Researcher: The target is the DNA-binding protein YbaB from Nocardiaceae: MTDNGIRADARDAAREQSRGRNAALQEQIDALLAGLHEQTEALAVAQGAVANTTAQAESPDGLVRVTVDSSGAVVAVDFDPSTFTRTTPARLADVVAGTARAAVAEVRARIAELMAPVAALTANLPDLPDLVDGAPSIRNLVPTVATEFGPGTEHPSTPAQDDDLHDWRAPIMREAHRG

The starting design is a 68-residue minibinder: GRRARLRRILRRLLRQARRLLRIARRAARSGSLTGIIFVYYIIHIIYRDVIIILFLVYYIDYNDDDDD

Modelled complex:
């Protein structure tokens, strides 16, 4: 067999391997698109549920009840009818503040429970090296400051700006169709 | 053809990205507690799902060089 015949056979074998790899990768793309859709739907469901969530807390002395909404805003403060005969203004102010913090902690816990399905769907995503040998990992590129949302959740970075800012540099052409 | 398939994949990605942006916009209006949580998950989804899909689409297109 000549060197040209050996090289032609090697090129044919390499092309066949590439087609098999690309077909497998296309199946992975389809699975990732389905997962993206599922994650997006779970997030939309969670947003509706979170928007309707309120929480209450009562003070240990039973004199104060505070209700908060999903943003953490206080929407109601209720006092027992005996409150003003059983406490002082300074003590009551401290109790109200503490009860409000307790109500916020409660709504945060309920929001975390509502977000659990979204967290589950995002926990087992593949990384590029899992799909393509030699590819660089992107796990270190994901912002992680807020990924530690355990029971003592820390406040993440400032929320993103509204996407409709007229000065937005280089509008994304994907919205050229304005659907 | 392959270009039509890649175009359909990119169109599906654009549709999901628009949905995510609507969720983010609504979440940002709802206040700092809720908005921060939703923006965090939207960023996570974008960096994990969308970037991986775009890389795989580019990788297939680059390595095949129109052999179909």
């Amino acid at each position: 067999m000549t060197d040209n015949g050996i090289r032609a056979d090697a090129r044919d074998a390499a092309r066949e391997q590439s087609r098999g790899r690309n077909a497998a990768l296309q199946e992975q793309i389809d699975a990732l698109l389905a997962g993206l859709h599922e994650q997006t739907e779970a997030l939309a469901v969670a947003q509706g549920a979170v928007a309707n969530t309120t929480a209450q807390a009562e003070s240990p002395d039973g004199l104060v009840r505070v209700t908060v909404d999903s943003s953490g805003a206080v929407v109601a403060v209720d006092f027992d009818p005996s409150t003003f005969t059983r406490t002082t203004p300074a003590r009551l102010a401290d109790v109200v503040a503490g009860t409000a913090r307790a109500a916020v902690a409660e709504v945060r816990a309920r929001i975390a429970e509502l977000m659990a399905p979204v967290a589950a769907l995002t926990a087992n995503l593949p990384d590029l090296p899992d799909l393509v040998d030699g590819a660089p990992s992107i796990r270190n590129l994901v912002p992680t400051v807020a990924t530690e949302f355990g029971p003592g959740t820390e406040h993440p970075s400032t929320p993103a700006q509204d996407d409709d800012l007229h000065d937005w540099r280089a509008p994304i052409m994907r919205e050229a169709h304005r659907g | 053809g392959r270009r039509a398939r890649l175009r359909r994949i990119l169109r599906r990605l654009l549709r999901q990205a628009r949905r995510l942006l609507r969720i983010a916009r609504r979440a940002a209006r709802s206040g700092s507690l809720t908005g921060i949580i939703f923006v965090y998950y939207i960023i996570h989804i974008i960096y994990r799902d969308v970037i991986i899909i775009l890389f795989l689409v580019y990788y297939i297109d680059y390595n095949d060089d129109d052999d179909d």

How does it sit?

Modeller: The structures, and every judgement of whether binding rises, falls or holds, are computed rather than measured. Two binder helices lie along a long target helix. The first runs from the target's Ile29 to Gln47. The second also reaches the target's Met115 and its hydrophobic residues from Leu125 to Phe149.

Researcher: Would it bind better or worse with tyrosine in place of Thr34 and isoleucine in place of Tyr41?

Modeller: Neither; predicted binding is similar, so the starting design remains the current lead. Tyr34 still hydrogen-bonds to the target's Ser70, while Ile41 loses the target's Met115 and Val118. New packing elsewhere in the shifted pose may compensate.

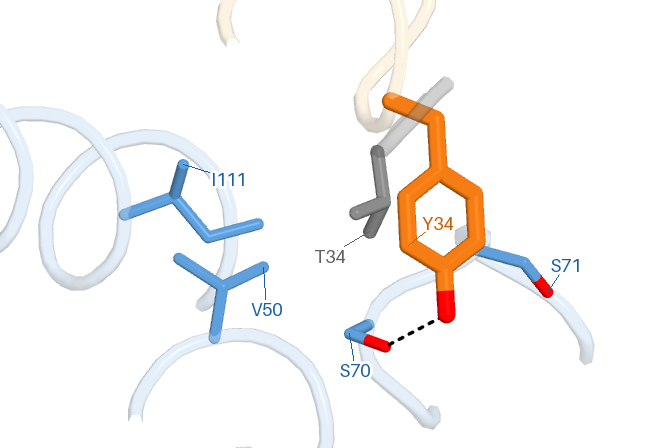
Tyrosine (new, orange) in place of Thr34 (old, gray), with target residues including Ser70 and Ser71 in blue. Here and below, any dashes link polar atoms that lie close in one sampled model; the description keeps to bonds found in a majority of the models.

Researcher: Is valine in place of Tyr47, with methionine in place of Ile51, likely to gain or lose affinity?

Modeller: Likely neither; predicted affinity holds, and the lead stays. The smaller Val47 only grazes the target's Val142, where tyrosine packed. Neither residue at position 51 makes steady contact.

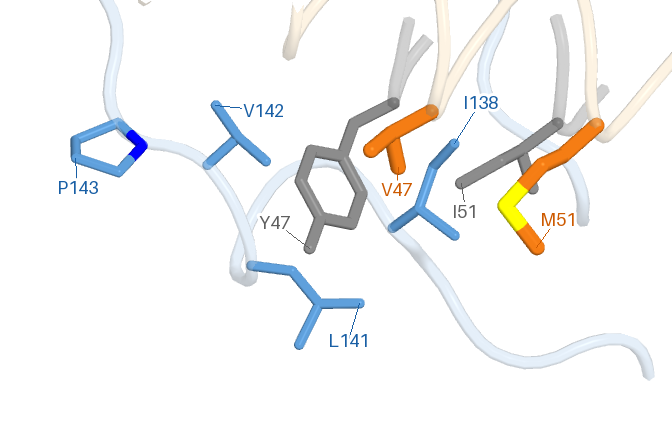
Valine and methionine in place of Tyr47 and Ile51, with the target's Ile138 and Val142.

Researcher: Is glutamate in place of Asp64, with serine in place of Asp67, better, worse or the same?

Modeller: Predicted to be the same, so neither is kept. Glu64 gives up hydrogen bonds to the target's Ser18 and Asn22, and Ser67 only brushes Ser18. Those bonds appear dispensable.

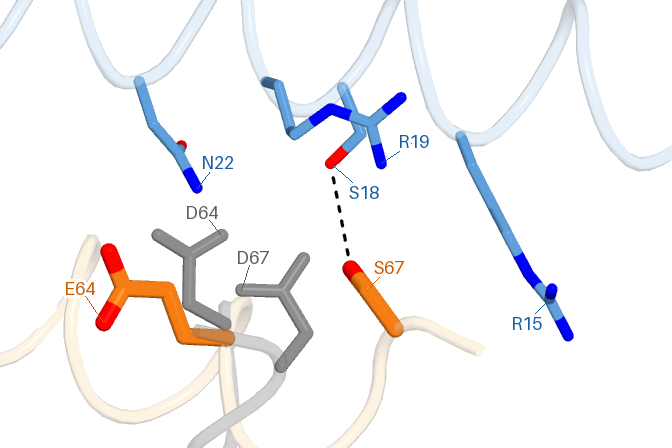
Glutamate and serine in place of Asp64 and Asp67, with the target's Ser18 and Asn22.

Researcher: How does predicted affinity change with methionine in place of Phe38 and leucine in place of Ile52?

Modeller: It falls, and the lead stands. Phe38 rests against the target's Leu43, Ala46, Gln47, Val50 and Met115; methionine misses Ala46 and Val50. Leu52 adds contacts, so losing the broad ring is the likelier cause, though neither substitution is isolated.

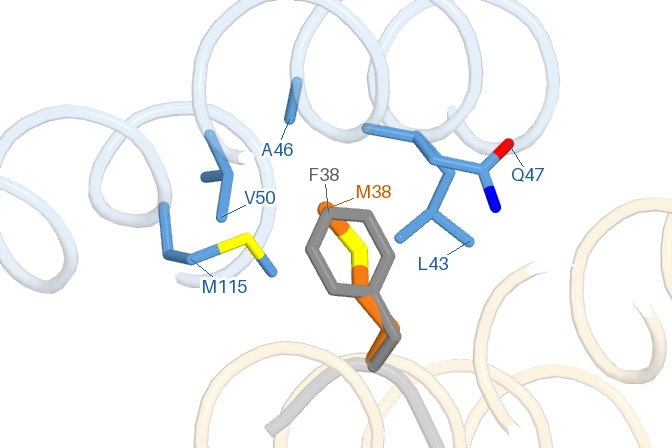
Methionine in place of Phe38, with the target's Leu43, Ala46, Val50 and Met115.

Researcher: Would binding be better or worse with methionine in place of Arg5 and lysine in place of Arg19?

Modeller: It is expected to be similar, leaving the lead unchanged. Lys19 loses a hydrogen bond to the target's His37, but its positive charge preserves the salt bridge to Glu41. Met5 settles against the target's Gln26, which arginine hardly reached.

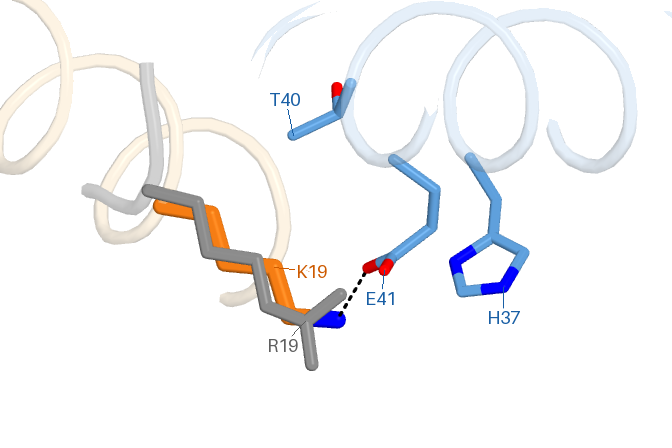
Lysine in place of Arg19, with the target's His37, Thr40 and Glu41.

Researcher: Assess asparagine in place of Ile23 with tyrosine in place of Ile52.

Modeller: That design is predicted to lose affinity and is dropped. Asn23 loses the target's Leu43 and Ala44, Tyr52 trades the target's Leu128 and Ile138 for Leu32, and the binder sits differently. Both sites may prefer aliphatic side chains.

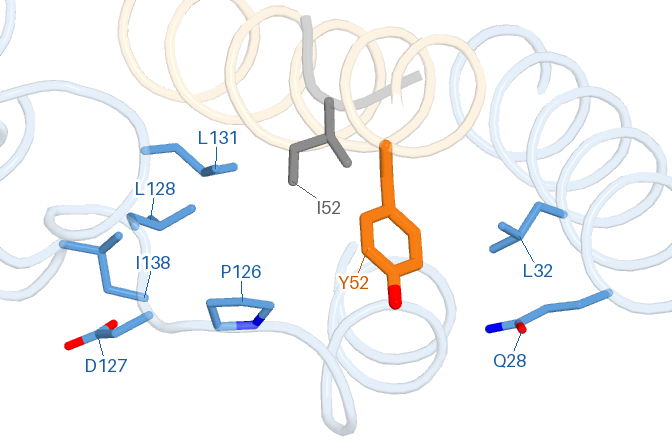
Tyrosine in place of Ile52, with the target's Leu32, Leu128 and Ile138.

Researcher: How does serine in place of Leu33, with arginine in place of Tyr40, compare with the current lead?

Modeller: Predicted binding is better, and this becomes the current lead. Ser33 gives up packing against the target's Ser71, while Arg40 meets the target's Ala146 and Phe149 as tyrosine did. The pose shifts, and the binder's Arg48 gains a hydrogen bond to the target's Pro126 backbone. These contacts don't reveal which substitution helps.

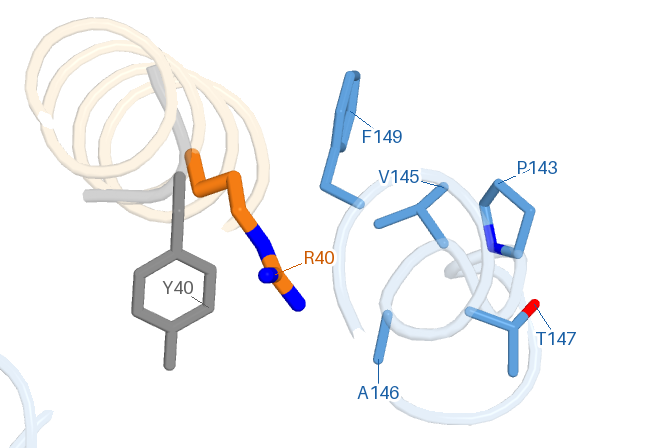
Arginine in place of Tyr40, with the target's Ala146 and Phe149.

Researcher: Describe the effect of glutamate in place of Ile23 and serine in place of Asp67.

Modeller: Predicted affinity falls, so neither stays. Glu23 loses the target's Leu43 and Ala44, and Ser67 loses the current lead's hydrogen bond to the target's Ser18. Since Ser67 was tolerated earlier, I suspect the charge placed on a hydrophobic patch.

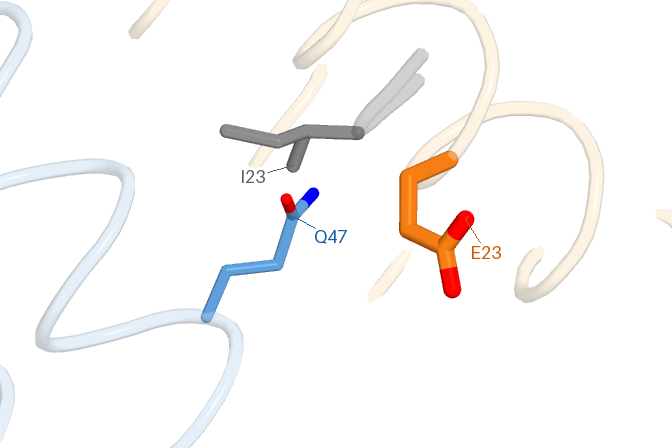
Glutamate in place of Ile23, with the target's Gln47 and the old binder laid onto the new pose.

Researcher: Would phenylalanine in place of Tyr47, with valine in place of Ile51, bind better or worse?

Modeller: Neither, by prediction, and the lead stays. Phe47 exchanges the target's Leu141 and Val142 for Pro143, and Val51 largely withdraws from the target's Ile138. Both positions again look tolerant.

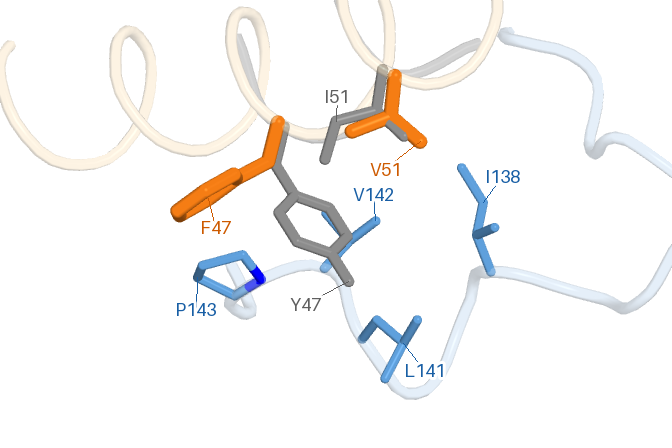
Phenylalanine and valine in place of Tyr47 and Ile51, with the target's Ile138, Val142 and Pro143.

Researcher: Does arginine in place of Ala27, with leucine in place of Ile36, gain or lose affinity?

Modeller: A loss is expected, so both are discarded. Arg27 gains a hydrogen bond to the target's Gln47 backbone, but Leu36 loses the target's Phe149, and the first helix's contacts rearrange. Either substitution could be responsible.

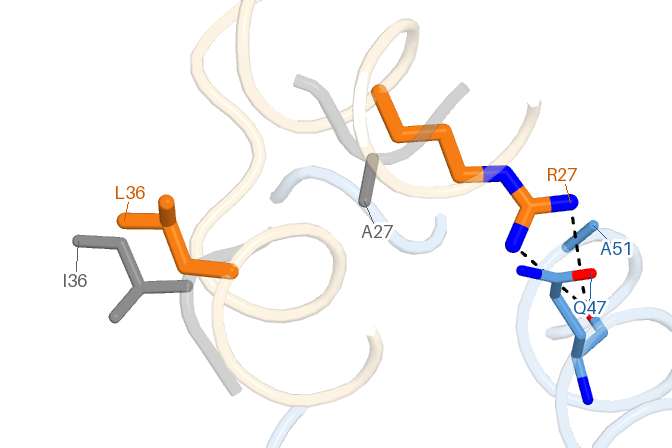
Arginine and leucine in place of Ala27 and Ile36, with the target's Gln47 and Ala51 and the old binder overlaid on the new pose.

Researcher: Is methionine in place of Leu13, with glutamine in place of Leu56, better, worse or the same?

Modeller: Predicted to be far worse; the lead stands. In the lead, Leu13 covers the target's Leu33, and Leu56 its Ile29 and Leu131. Polar glutamine plausibly suits that greasy surface poorly, but this design cannot be placed reliably, so its contacts are unknown.

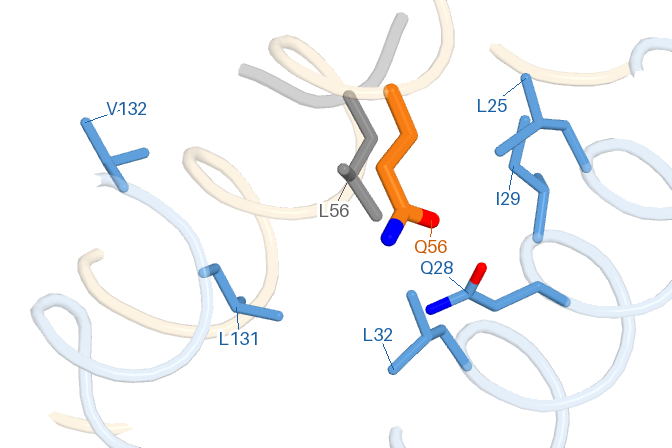
Glutamine in place of Leu56, with the target's Ile29, Leu32 and Leu131.

Researcher: What happens with valine in place of Ile23 and proline in place of Arg48?

Modeller: Predicted affinity holds steady, and neither is adopted. Unlike the polar replacements, Val23 keeps the target's Leu43 and Ala44. Pro48 swaps hydrogen bonds to the target's Leu125 and Pro126 backbone for packing against Val142. Proline usually strains helices, yet no net cost shows.

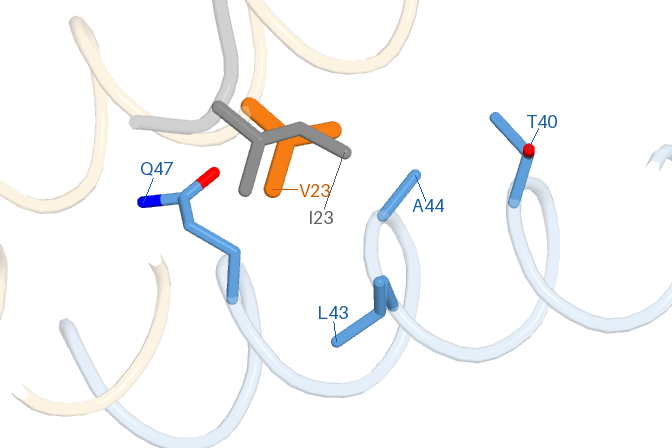
Valine in place of Ile23, with the target's Leu43, Ala44 and Gln47.

Researcher: Would binding be better or worse with methionine in place of Ile45 and asparagine in place of Ile60?

Modeller: Far worse, as modelled, so both are dropped. The lead's Ile45 sits against the target's Gln39, Leu43 and Thr122, and Ile60 against its Asn22, Leu25 and Gln26. Losing either branched hydrophobic side chain could matter, but no trustworthy pose emerges to explain the result.

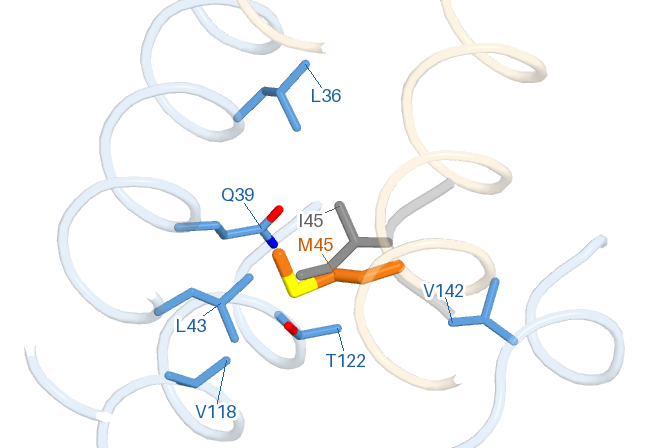
Methionine in place of Ile45, with the target's Gln39, Leu43 and Thr122.

Researcher: Assess glutamate in place of His44 with tyrosine in place of Arg48.

Modeller: This design is predicted to gain affinity and becomes the current lead. Tyr48 replaces arginine's hydrogen bonds with broad packing against the target's Leu125, Asp127, Ile138, Arg139 and Val142. It also removes a positive charge that began near Arg139, though the proline design did so without gain. Glu44 skims the target's Trp168 and Arg169, whereas the previous lead's His44 had no steady contact. The ring's packing is a plausible cause, but the substitutions come together.

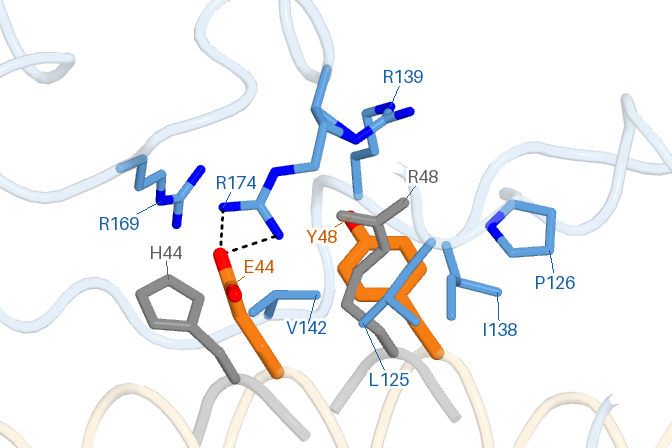
Tyrosine and glutamate in place of Arg48 and His44, with the target's Leu125, Arg139, Val142 and Arg169.

Researcher: How does glutamine in place of Ile9, with tyrosine in place of Ile45, compare with that lead?

Modeller: Predicted binding is far worse, and neither is kept. Gln9 loses the target's Ile29, and Tyr45 leaves the target's Gln39 and Leu43 for Leu125 as the pose shifts. Polarity at one site or bulk at the other could be responsible.

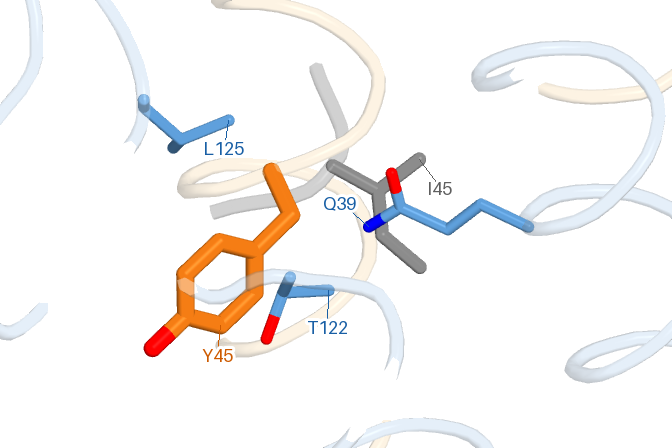
Tyrosine in place of Ile45, with the target's Gln39, Thr122 and Leu125 and the old binder laid onto the new pose.

Researcher: Describe the effect of serine in place of Gly35, again with tyrosine in place of Ile45.

Modeller: Predicted affinity falls sharply, so the lead stays. Position 35 makes no steady contact either way, and Tyr45 retains isoleucine's partners, so local contacts don't explain it. Hydrogen bonds to the target's Gln26 and Gln47 disappear elsewhere, perhaps because added bulk disturbs the fit.

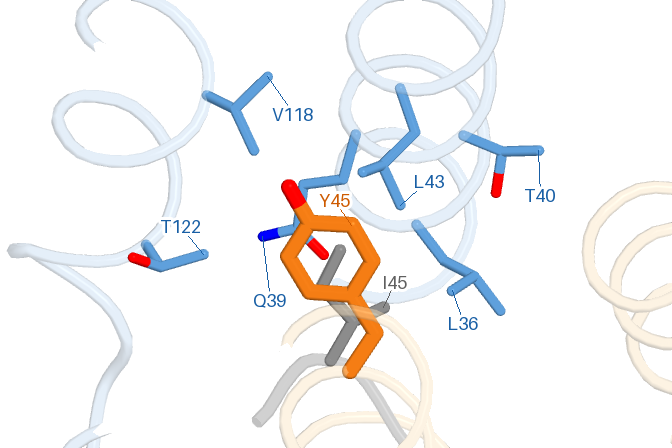
Tyrosine in place of Ile45, with the target's Gln39, Leu43 and Thr122.

Researcher: Would leucine in place of Thr34, with serine in place of Gly35, bind better or worse?

Modeller: Worse, by prediction; neither carries forward. Leu34 still meets the target's Ile111 but lacks the hydroxyl to bond with its Ser70 backbone. Ser35 appears in both this and the previous design, so losing glycine may also cost something.

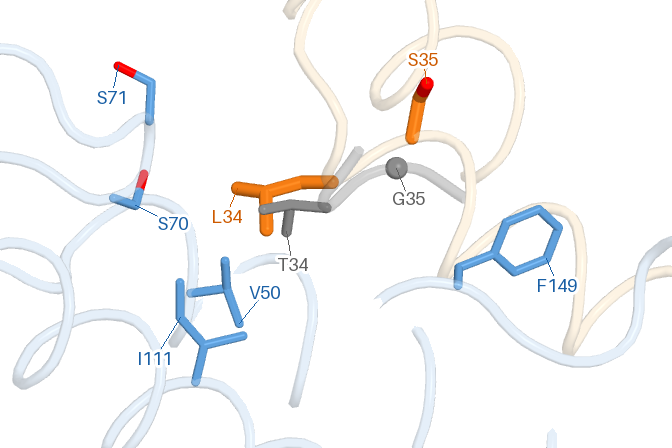
Leucine and serine in place of Thr34 and Gly35, with the target's Ser70 and Ile111.

Researcher: Does glutamine in place of Ile9, with alanine in place of Asp49, gain or lose affinity?

Modeller: A large loss is predicted, and the lead stands. Gln9 again loses the target's Ile29. Ala49 keeps the target's Leu36 but cannot make aspartate's hydrogen bond to Gln39. The pose shifts, and both losses may contribute.

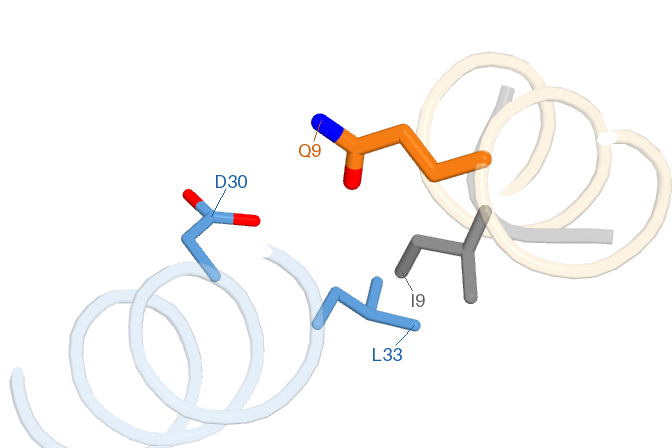
Glutamine in place of Ile9, with the target's Asp30 and Leu33 and the old binder overlaid on the new pose.

Researcher: Which design is best overall?

Modeller: The current lead, carrying Ser33, Arg40, Glu44 and Tyr48: GRRARLRRILRRLLRQARRLLRIARRAARSGSSTGIIFVRYIIEIIYYDVIIILFLVYYIDYNDDDDD

It is predicted to bind far better than the start, with a confidently modelled interface. Its Arg40 now lies against the target's Trp168 and hydrogen-bonds to that residue's backbone.

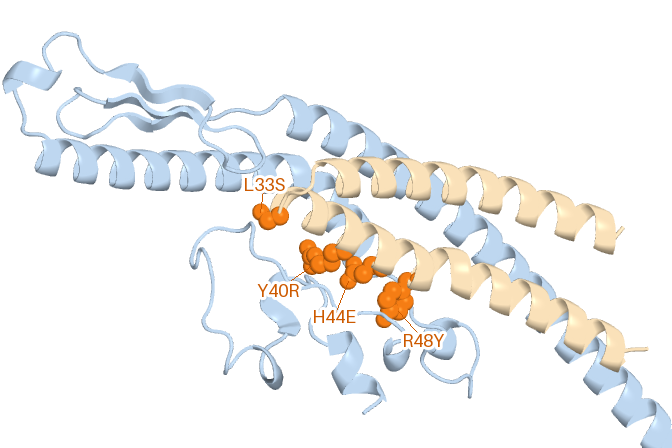
The final complex, with the target pale blue, the binder pale orange and the substituted side chains as orange spheres.

Researcher: What does this target want from a binder?

Modeller: The predictions favor hydrophobic coverage of the long target helix and its neighboring surfaces: aliphatic side chains at binder positions 9, 13, 23, 45, 52, 56 and 60, and phenylalanine at 38. They also favor Tyr48 paired with Glu44, Arg40 paired with Ser33, and hydrogen bonds from positions 34 and 49 to the target's Ser70 and Gln39. Binder positions 5, 19, 47, 51 and 64 look more forgiving.

They disfavor polar replacements at 9, 23, 56 and 60, methionine or tyrosine at 45, and serine at 35. Because the substitutions come in pairs, each single-position preference remains an inference.